# Designing a minibinder for a pyridoxamine 5'-phosphate oxidase-like protein

The target is a pyridoxamine 5'-phosphate oxidase-like protein from Actinomycetospora.

Target sequence: MSAVEHAVVDQLGTAEARALLMTAEFGRLAFIDGHGPTVEPFAFALEDTAEDTAIVIAVGTGSGARAAVGQTVAFEVDEIDPVRRTGWSVVAVGTLHGAPATVTARPEPWPDPDGELVLLRLPAERLTGRRLRRETRRAGRR

Starting binder: DEKEEEIKILEYARDRVKYKLKKRRAQLEENKDDKEVSARIKRVIKARERSLASIEEALKELKQ

The two are predicted to dock like this:
């Protein structure tokens, strides 16, 4: 009798995706600029209530993300272990807004904490996720 | 089973947040003489504490 390792890909429920977002400090915003689709990395903070999740990022004057206010955008967070061949990815999709003055979730700035910054808020109108894990099954002879 | 797998994911997330809290609290001690840096670290710690509470509440509900 031998063991067989194989990959399993799960779709995550909303509670699972939220919990995984809570483990991370950085993600990537995908948006459209004057040259088409683009992606920028950001540290983020979460506003999370029982019914709502929103991502807050700090954006400098040199980032095209400031001009993406009003677009439907995606924010992706992942953790991949290439040695174990496991990991997860969570994507929040929604309309990007300027953060209100009352925002309490404040990210550590990335990439330039010393420049002028504005806070942008992305409600996760859709939150999806996938997990890659490894399973060992006993391979029966017969 | 799906419920058992959901619990495992939430327990993983809880443990990851606890680990990051430990690191941030050590970082706070290292920087306590810098008011601006300390204030930033404290805000991160509060956010992680809220995350931990949220995960623990979800676990409590799943485990009845």
């Amino acid at each position: 009798m031998s063991a067989v390792e194989h990959a399993v890909v799960d779709q995550l429920g909303t509670a699972e995706a939220r919990a995984l977002l809570m483990t991370a400090e950085f993600g990537r915003l995908a948006f459209i600029d004057g040259h088409g689709p683009t992606v920028e990395p950001f540290a983020f903070a979460l506003e999370d209530t029982a019914e709502d999740t929103a991502i807050v990022i700090a954006v400098g004057t040199g980032s095209g993300a400031r001009a993406a206010v009003g677009q439907t955008v995606a924010f992706e967070v992942d953790e991949i272990d290439p040695v174990r061949r496991t990991g997860w990815s969570v994507v929040a999709v929604g309309t990007l807004h300027g953060a209100p003055a009352t925002v309490t979730a404040r990210p550590e700035p990335w990439p330039d904490p010393d420049g002028e910054l504005v806070l942008l808020r992305l409600p996760a109108e859709r939150l999806t996720g996938r997990r890659l894990r490894r399973e060992t099954r006993r391979a029966g002879r017969r | 089973d799906e419920k058992e797998e959901e619990i495992k994911i939430l327990e993983y997330a809880r443990d990851r947040v606890k680990y990051k809290l430990k690191k941030r609290r050590a970082q706070l001690e290292e920087n306590k003489d810098d008011k601006e840096v300390s204030a930033r670290i404290k805000r991160v710690i509060k956010a992680r504490e809220r995350s931990l509470a949220s995960i623990e509440e979800a676990l409590k509900e799943l485990k009845q």

Every structure and outcome here is a computer prediction, with nothing measured in the lab.

## Round 1

I9N+R24K changes helix 1 of the starting binder, which has no reliable placement on the target. True or false: predicted binding drops.

True, and the start remains the incumbent. The variant cannot be placed reliably either, so contacts offer no explanation.

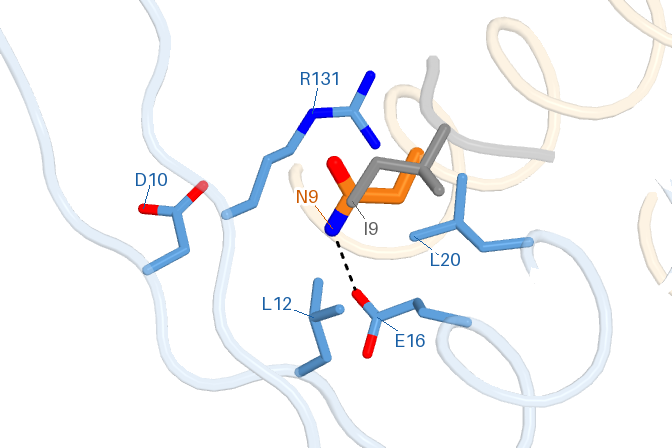
I9N, old side chain gray and new orange, with target Asp10, Leu12, Glu16, Leu20 and Arg131 in blue. Each close-up shows one of several predicted models, with close polar atoms joined by dashes; the discussion ignores those that don't recur across predictions.

## Round 2

R40A trims a helix 2 arginine whose contacts are uncertain. Is the variant predicted to bind worse than the incumbent?

Yes, so Arg40 stays. With the placement still uncertain, the cause is unknown.

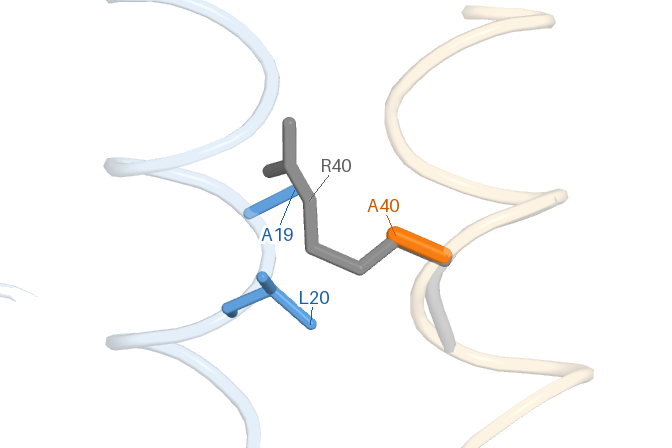
R40A with target Ala19 and Leu20, the old binder overlaid on the new pose.

## Round 3

E6K+A13Q replaces two helix 1 residues without dependable contacts. Is it a predicted upgrade?

No, it is a downgrade and is dropped. Neither model is firm enough to show why.

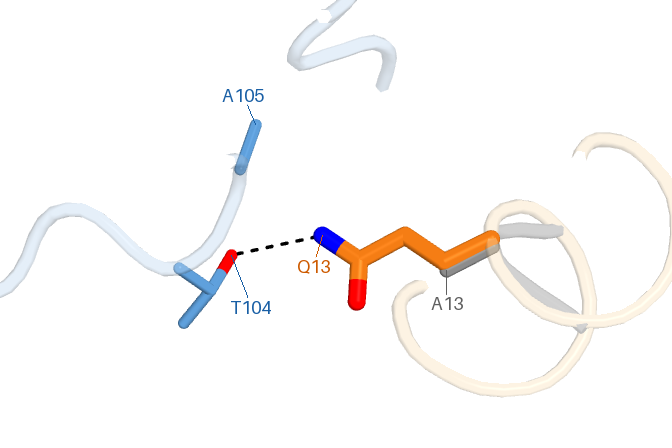
A13Q with target Thr104 and Ala105, the old binder overlaid on the new pose.

## Round 4

R16K+R40Y replaces an arginine on each helix, neither with a clear partner. True or false: modelled binding weakens.

False; it improves, and the variant becomes the incumbent. The binder now settles into place. Its Lys16 rests against target Thr23 and forms a salt bridge with Glu79, while its Tyr40 lies against target Glu108 and hydrogen-bonds to that residue's backbone. An anchor on each helix may fix the orientation, though neither swap is tested alone.

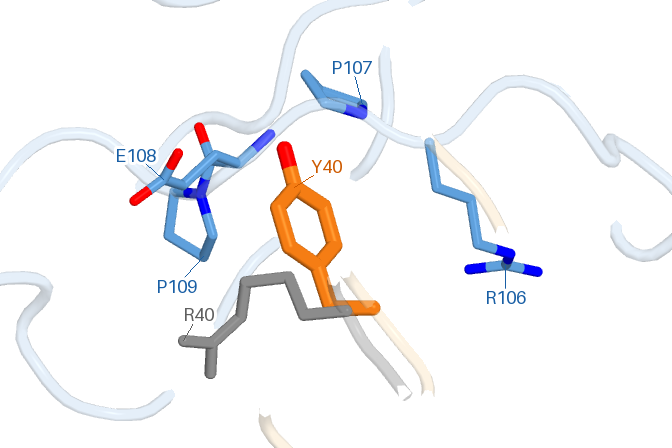
R40Y with target Arg106, Pro107, Glu108 and Pro109.

## Round 5

K16D reverses the charge of the lysine touching target Thr23 and Glu79. Is predicted binding worse?

Yes, far worse, so Lys16 stays. The binder loses its defined placement, probably because the short, negative aspartate cannot keep the salt bridge and would repel target Glu79.

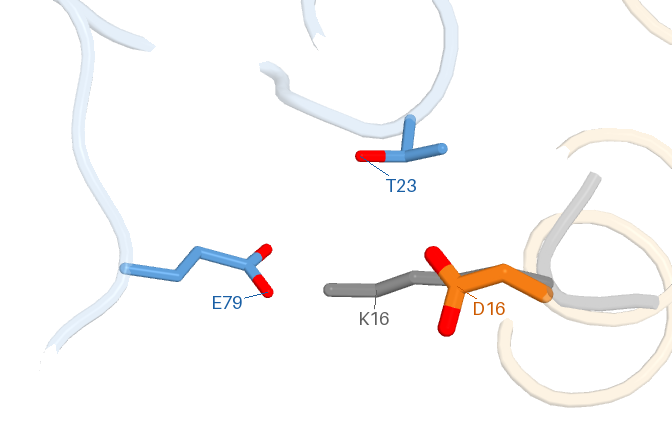
K16D with target Thr23 and Glu79.

## Round 6

E5R replaces a helix 1 glutamate salt-bridged to target Arg131. Is it an upgrade for modelled binding?

No, it is a sideways move and is not kept. Binder Arg5 pairs with target Glu16 and hydrogen-bonds to the Gln11 backbone, apparently an even trade for the old bridge.

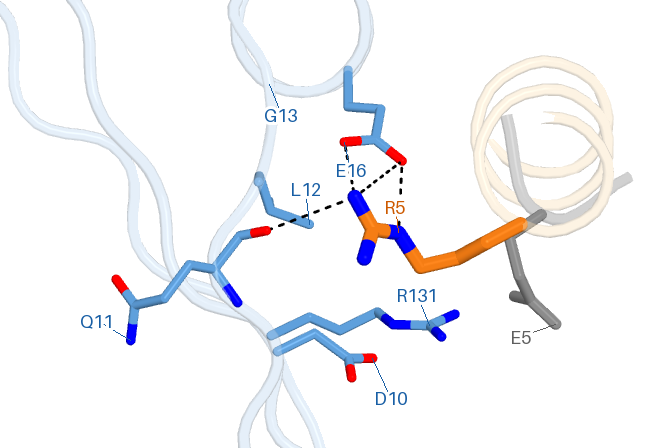
E5R with target Asp10, Gln11, Leu12, Gly13, Glu16 and Arg131.

## Round 7

L10H+I41V changes a helix 1 leucine grazing target Ala15, Glu16 and Ala19, and a helix 2 isoleucine with no lasting target contact. True or false: predicted binding falls.

False; it rises, and both swaps carry forward. Binder His10 sits more snugly against those three residues, while Val41 still lacks a steady partner. The ring may suit this partly polar patch, but its effect is not isolated.

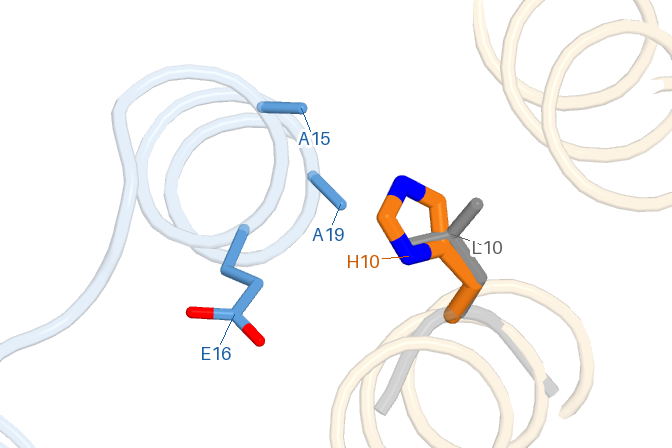
L10H with target Ala15, Glu16 and Ala19.

## Round 8

I9L+I55V alters two isoleucines, the first touching target Glu16, Leu20 and Arg131, the second reaching target Met22 from helix 2. Is the variant expected to bind worse?

Yes, much worse, and it is discarded. Binder Leu9 loses target Arg131 but keeps the other partners, and binder Val55 still meets Met22. These small changes hardly explain the drop, though side-chain shape may matter.

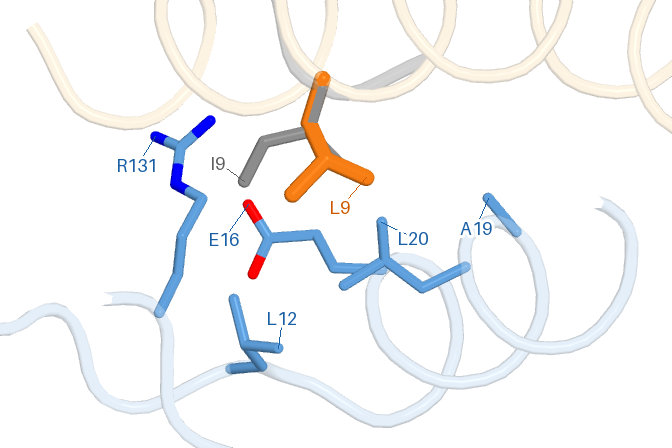
I9L with target Leu12, Glu16, Ala19, Leu20 and Arg131.

## Round 9

K16H+K20G removes two helix 1 lysines, one touching target Thr23 and Glu79, the other hydrogen-bonded to the Thr23 backbone. Is this a predicted upgrade?

No, it is a steep downgrade, and both lysines stay. No reliable placement survives. Mostly neutral histidine probably forfeits the salt bridge, while glycine has no side chain and may loosen the helix.

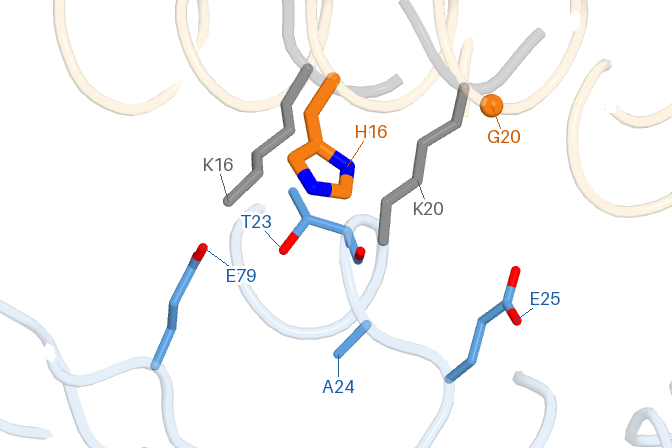
K16H+K20G with target Thr23, Ala24, Glu25 and Glu79.

## Round 10

S51Y enlarges a helix 2 serine resting on target Met22. True or false: the variant is modelled to bind less well.

False; it fares better and becomes the incumbent. Binder Tyr51 keeps that contact, reaches target Leu46 and hydrogen-bonds to its backbone. The gain plausibly comes from a ring that covers hydrophobic surface and carries a polar tip.

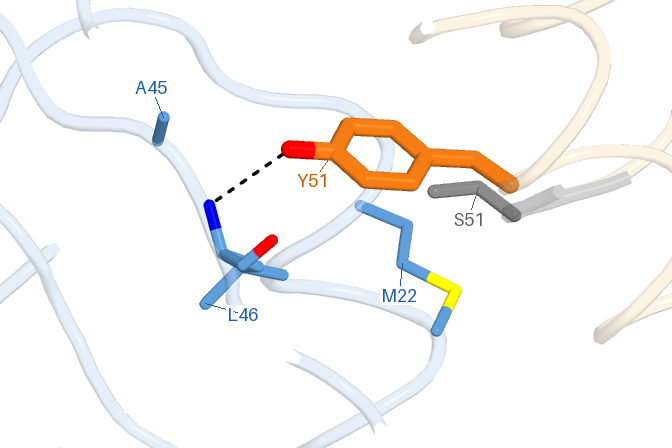
S51Y with target Met22, Ala45 and Leu46.

## Round 11

R24Y+R48I replaces a helix 1 arginine salt-bridged to target Glu108 and a helix 2 arginine brushing target Ala24 and Glu25. Is computed binding worse?

Yes, by a wide margin, so the incumbent stands. Binder Tyr24 hydrogen-bonds to target Glu25, but the bridge is gone and binder Ile48 finds no steady partner. Losing two positive charges beside these glutamates is the likely cost.

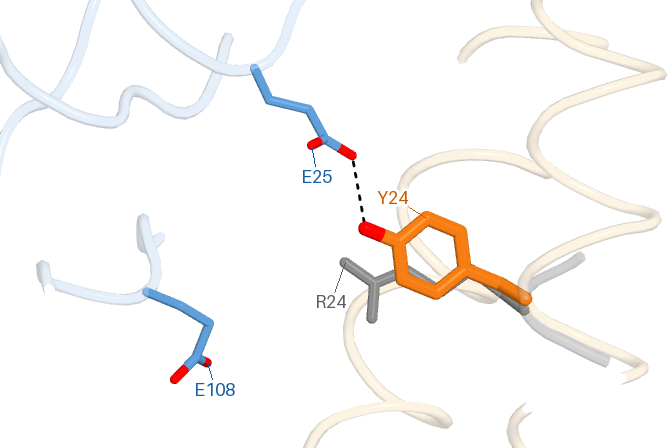
R24Y with target Glu25 and Glu108.

## Round 12

R24K+Y51H changes the arginine paired with target Glu108 and the tyrosine on target Met22 and Leu46. Is it a predicted upgrade?

No, it is about level and is not adopted. Binder Lys24 preserves the bridge, and His51 keeps target Met22 and the Leu46 backbone bond but loses the Leu46 packing. Binder Lys20 trades its hydrogen bond for packing against target Thr23 and a bridge to Glu25, while binder Ser54 leaves Met22. Gains and losses seem to cancel.

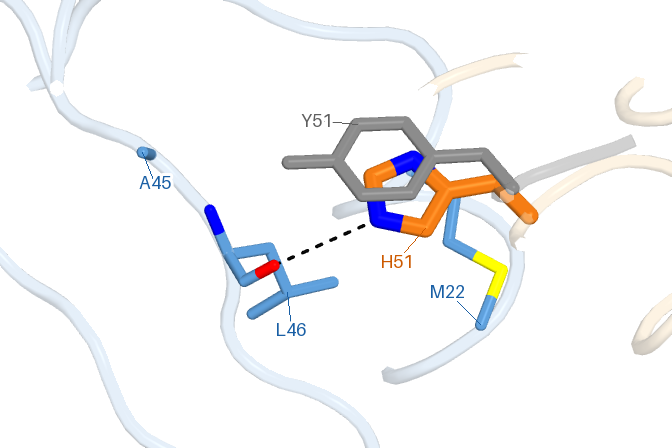
Y51H with target Met22, Ala45 and Leu46.

## Round 13

E6K+A13T replaces a glutamate lying against the like-charged target Glu16 and an alanine touching target Ala19. True or false: predicted binding suffers.

True, severely, and neither swap is kept. The placement becomes uncertain. Lysine might be expected to relieve repulsion, so one suspect is the branched threonine crowding target Ala19, but either swap could be responsible.

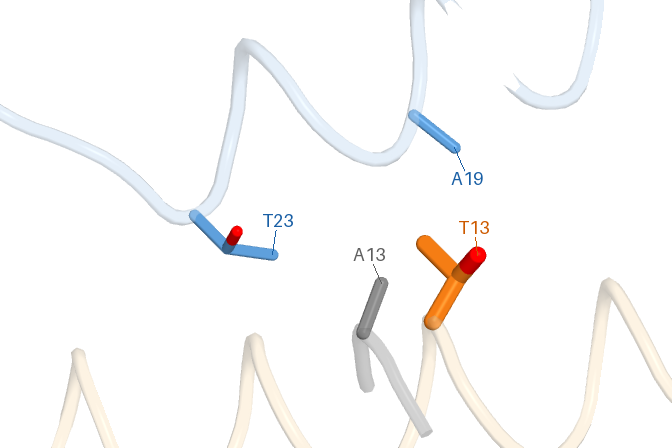
A13T with target Ala19 and Thr23.

## Round 14

I9E+I55L changes the isoleucine now touching target Glu16 and Leu20, and the one on target Met22. Is modelled binding worse?

Yes, far worse, so both isoleucines stay. The variant has no dependable placement. Binder Glu9 would put a negative charge beside an acid and a hydrophobic side chain, although I55L may also contribute.

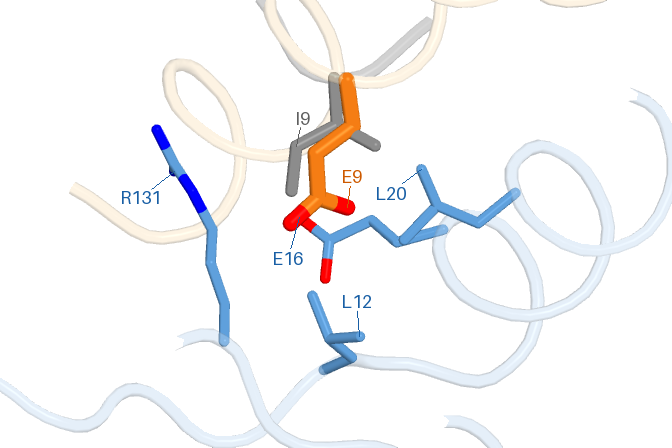
I9E overlaid on the earlier pose, with target Leu12, Glu16, Leu20 and Arg131.

## Round 15

Y12I+A13T replaces a helix 1 tyrosine that covers target Leu20 and hydrogen-bonds to Glu79, plus the alanine on target Ala19. Is it an upgrade for predicted binding?

No, it is a large downgrade and is dropped. The placement is lost again. Isoleucine cannot supply tyrosine's hydrogen bond, and a second setback involving A13T suggests, without proving, that position 13 has little room.

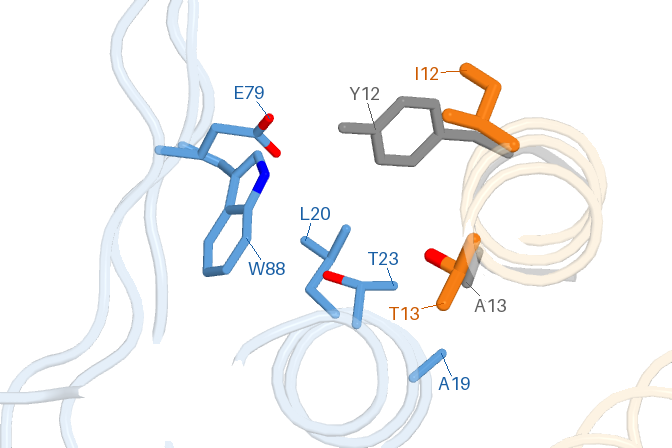
Y12I+A13T overlaid on the earlier pose, with target Ala19, Leu20, Thr23, Glu79 and Trp88.

## Round 16

E5R+R24K alters residues salt-bridged to target Arg131 and Glu108, respectively. True or false: the variant is predicted to bind less well.

False; it does better and takes over as incumbent. Binder Lys24 retains its bridge, while Arg5 pairs with target Glu16 and lies against Asp10, Leu12 and Arg131. Binder Ile9 gains target Leu12, and binder Ser54 loses target Met22.

Broader packing may explain the gain. Yet E5R was neutral alone in an earlier design, as was R24K alongside Y51H, so the benefit seems to depend on context.

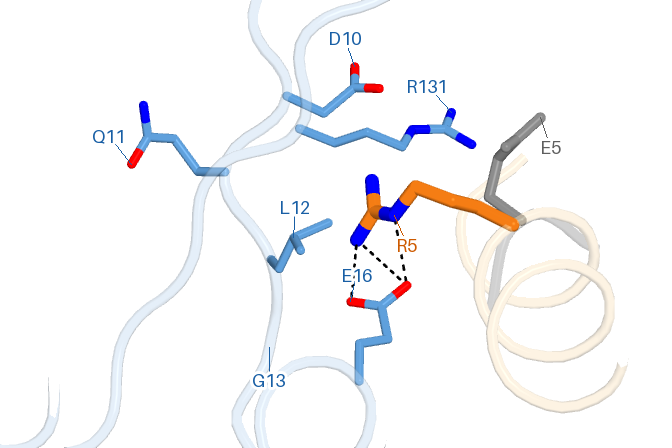
E5R with target Asp10, Gln11, Leu12, Gly13, Glu16 and Arg131.

## Round 17

I9K+V17I replaces the isoleucine against target Leu12, Glu16 and Leu20, and a helix 1 valine on target Thr23. Is predicted binding worse?

Yes, much worse, and the incumbent holds. No trustworthy placement remains. A charge between two target leucines is probably costly, and extra bulk at binder position 17 may add strain.

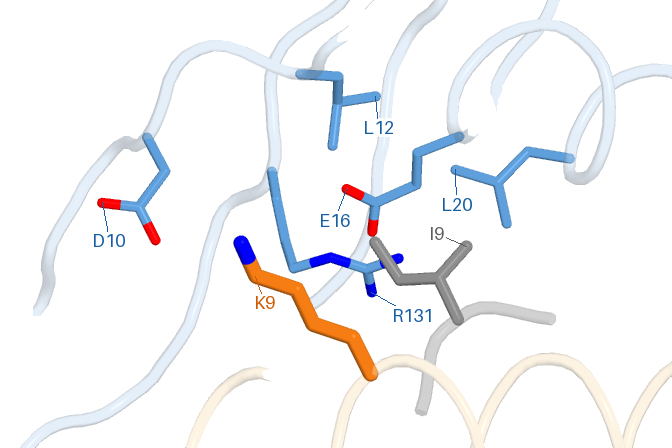
I9K with target Asp10, Leu12, Glu16, Leu20 and Arg131.

## What this target wants

The best design, from round 16, carries E5R+L10H+R16K+R24K+R40Y+I41V+S51Y. It is predicted to bind far better than the start, through a confidently modelled interface.

Final binder: DEKEREIKIHEYARDKVKYKLKKKRAQLEENKDDKEVSAYVKRVIKARERYLASIEEALKELKQ

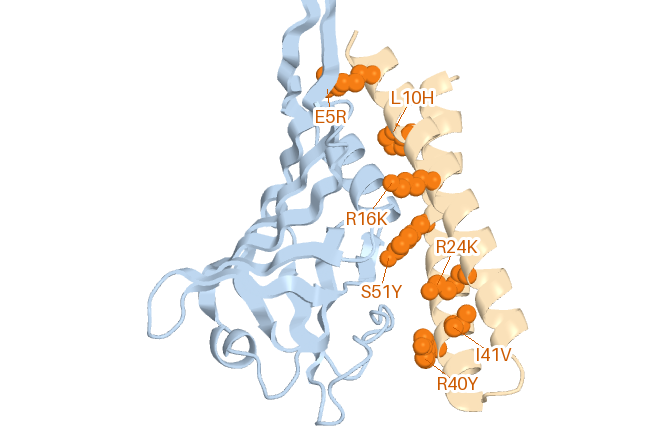
The final complex, target pale blue and binder pale orange, with side chains that differ from the start as orange spheres.

Along helix 1, the predictions favor positive side chains facing the target's glutamates: binder Arg5, Lys16 and Lys24 pair with target Glu16, Glu79 and Glu108, respectively. They also favor close packing, with binder Ile9 on target Leu12 and Leu20, binder His10 and the small Ala13 on target Ala19, and binder Val17 on target Thr23. Binder Glu6, Tyr12 and Lys20 add hydrogen bonds to target Glu16, Glu79 and the Thr23 backbone.

On helix 2, they favor Tyr40 against target Glu108, hydrophobic Ile55 on target Met22, and a ring at position 51 that can hydrogen-bond to the target's Leu46 backbone.

The clearest thing to avoid is an acid at binder position 16. The predictions also discourage replacing Ile9 or Ile55, even conservatively, enlarging Ala13, losing Tyr12 or Lys20, and removing the positive charges at 24 and 48, though all these warnings rest on paired swaps.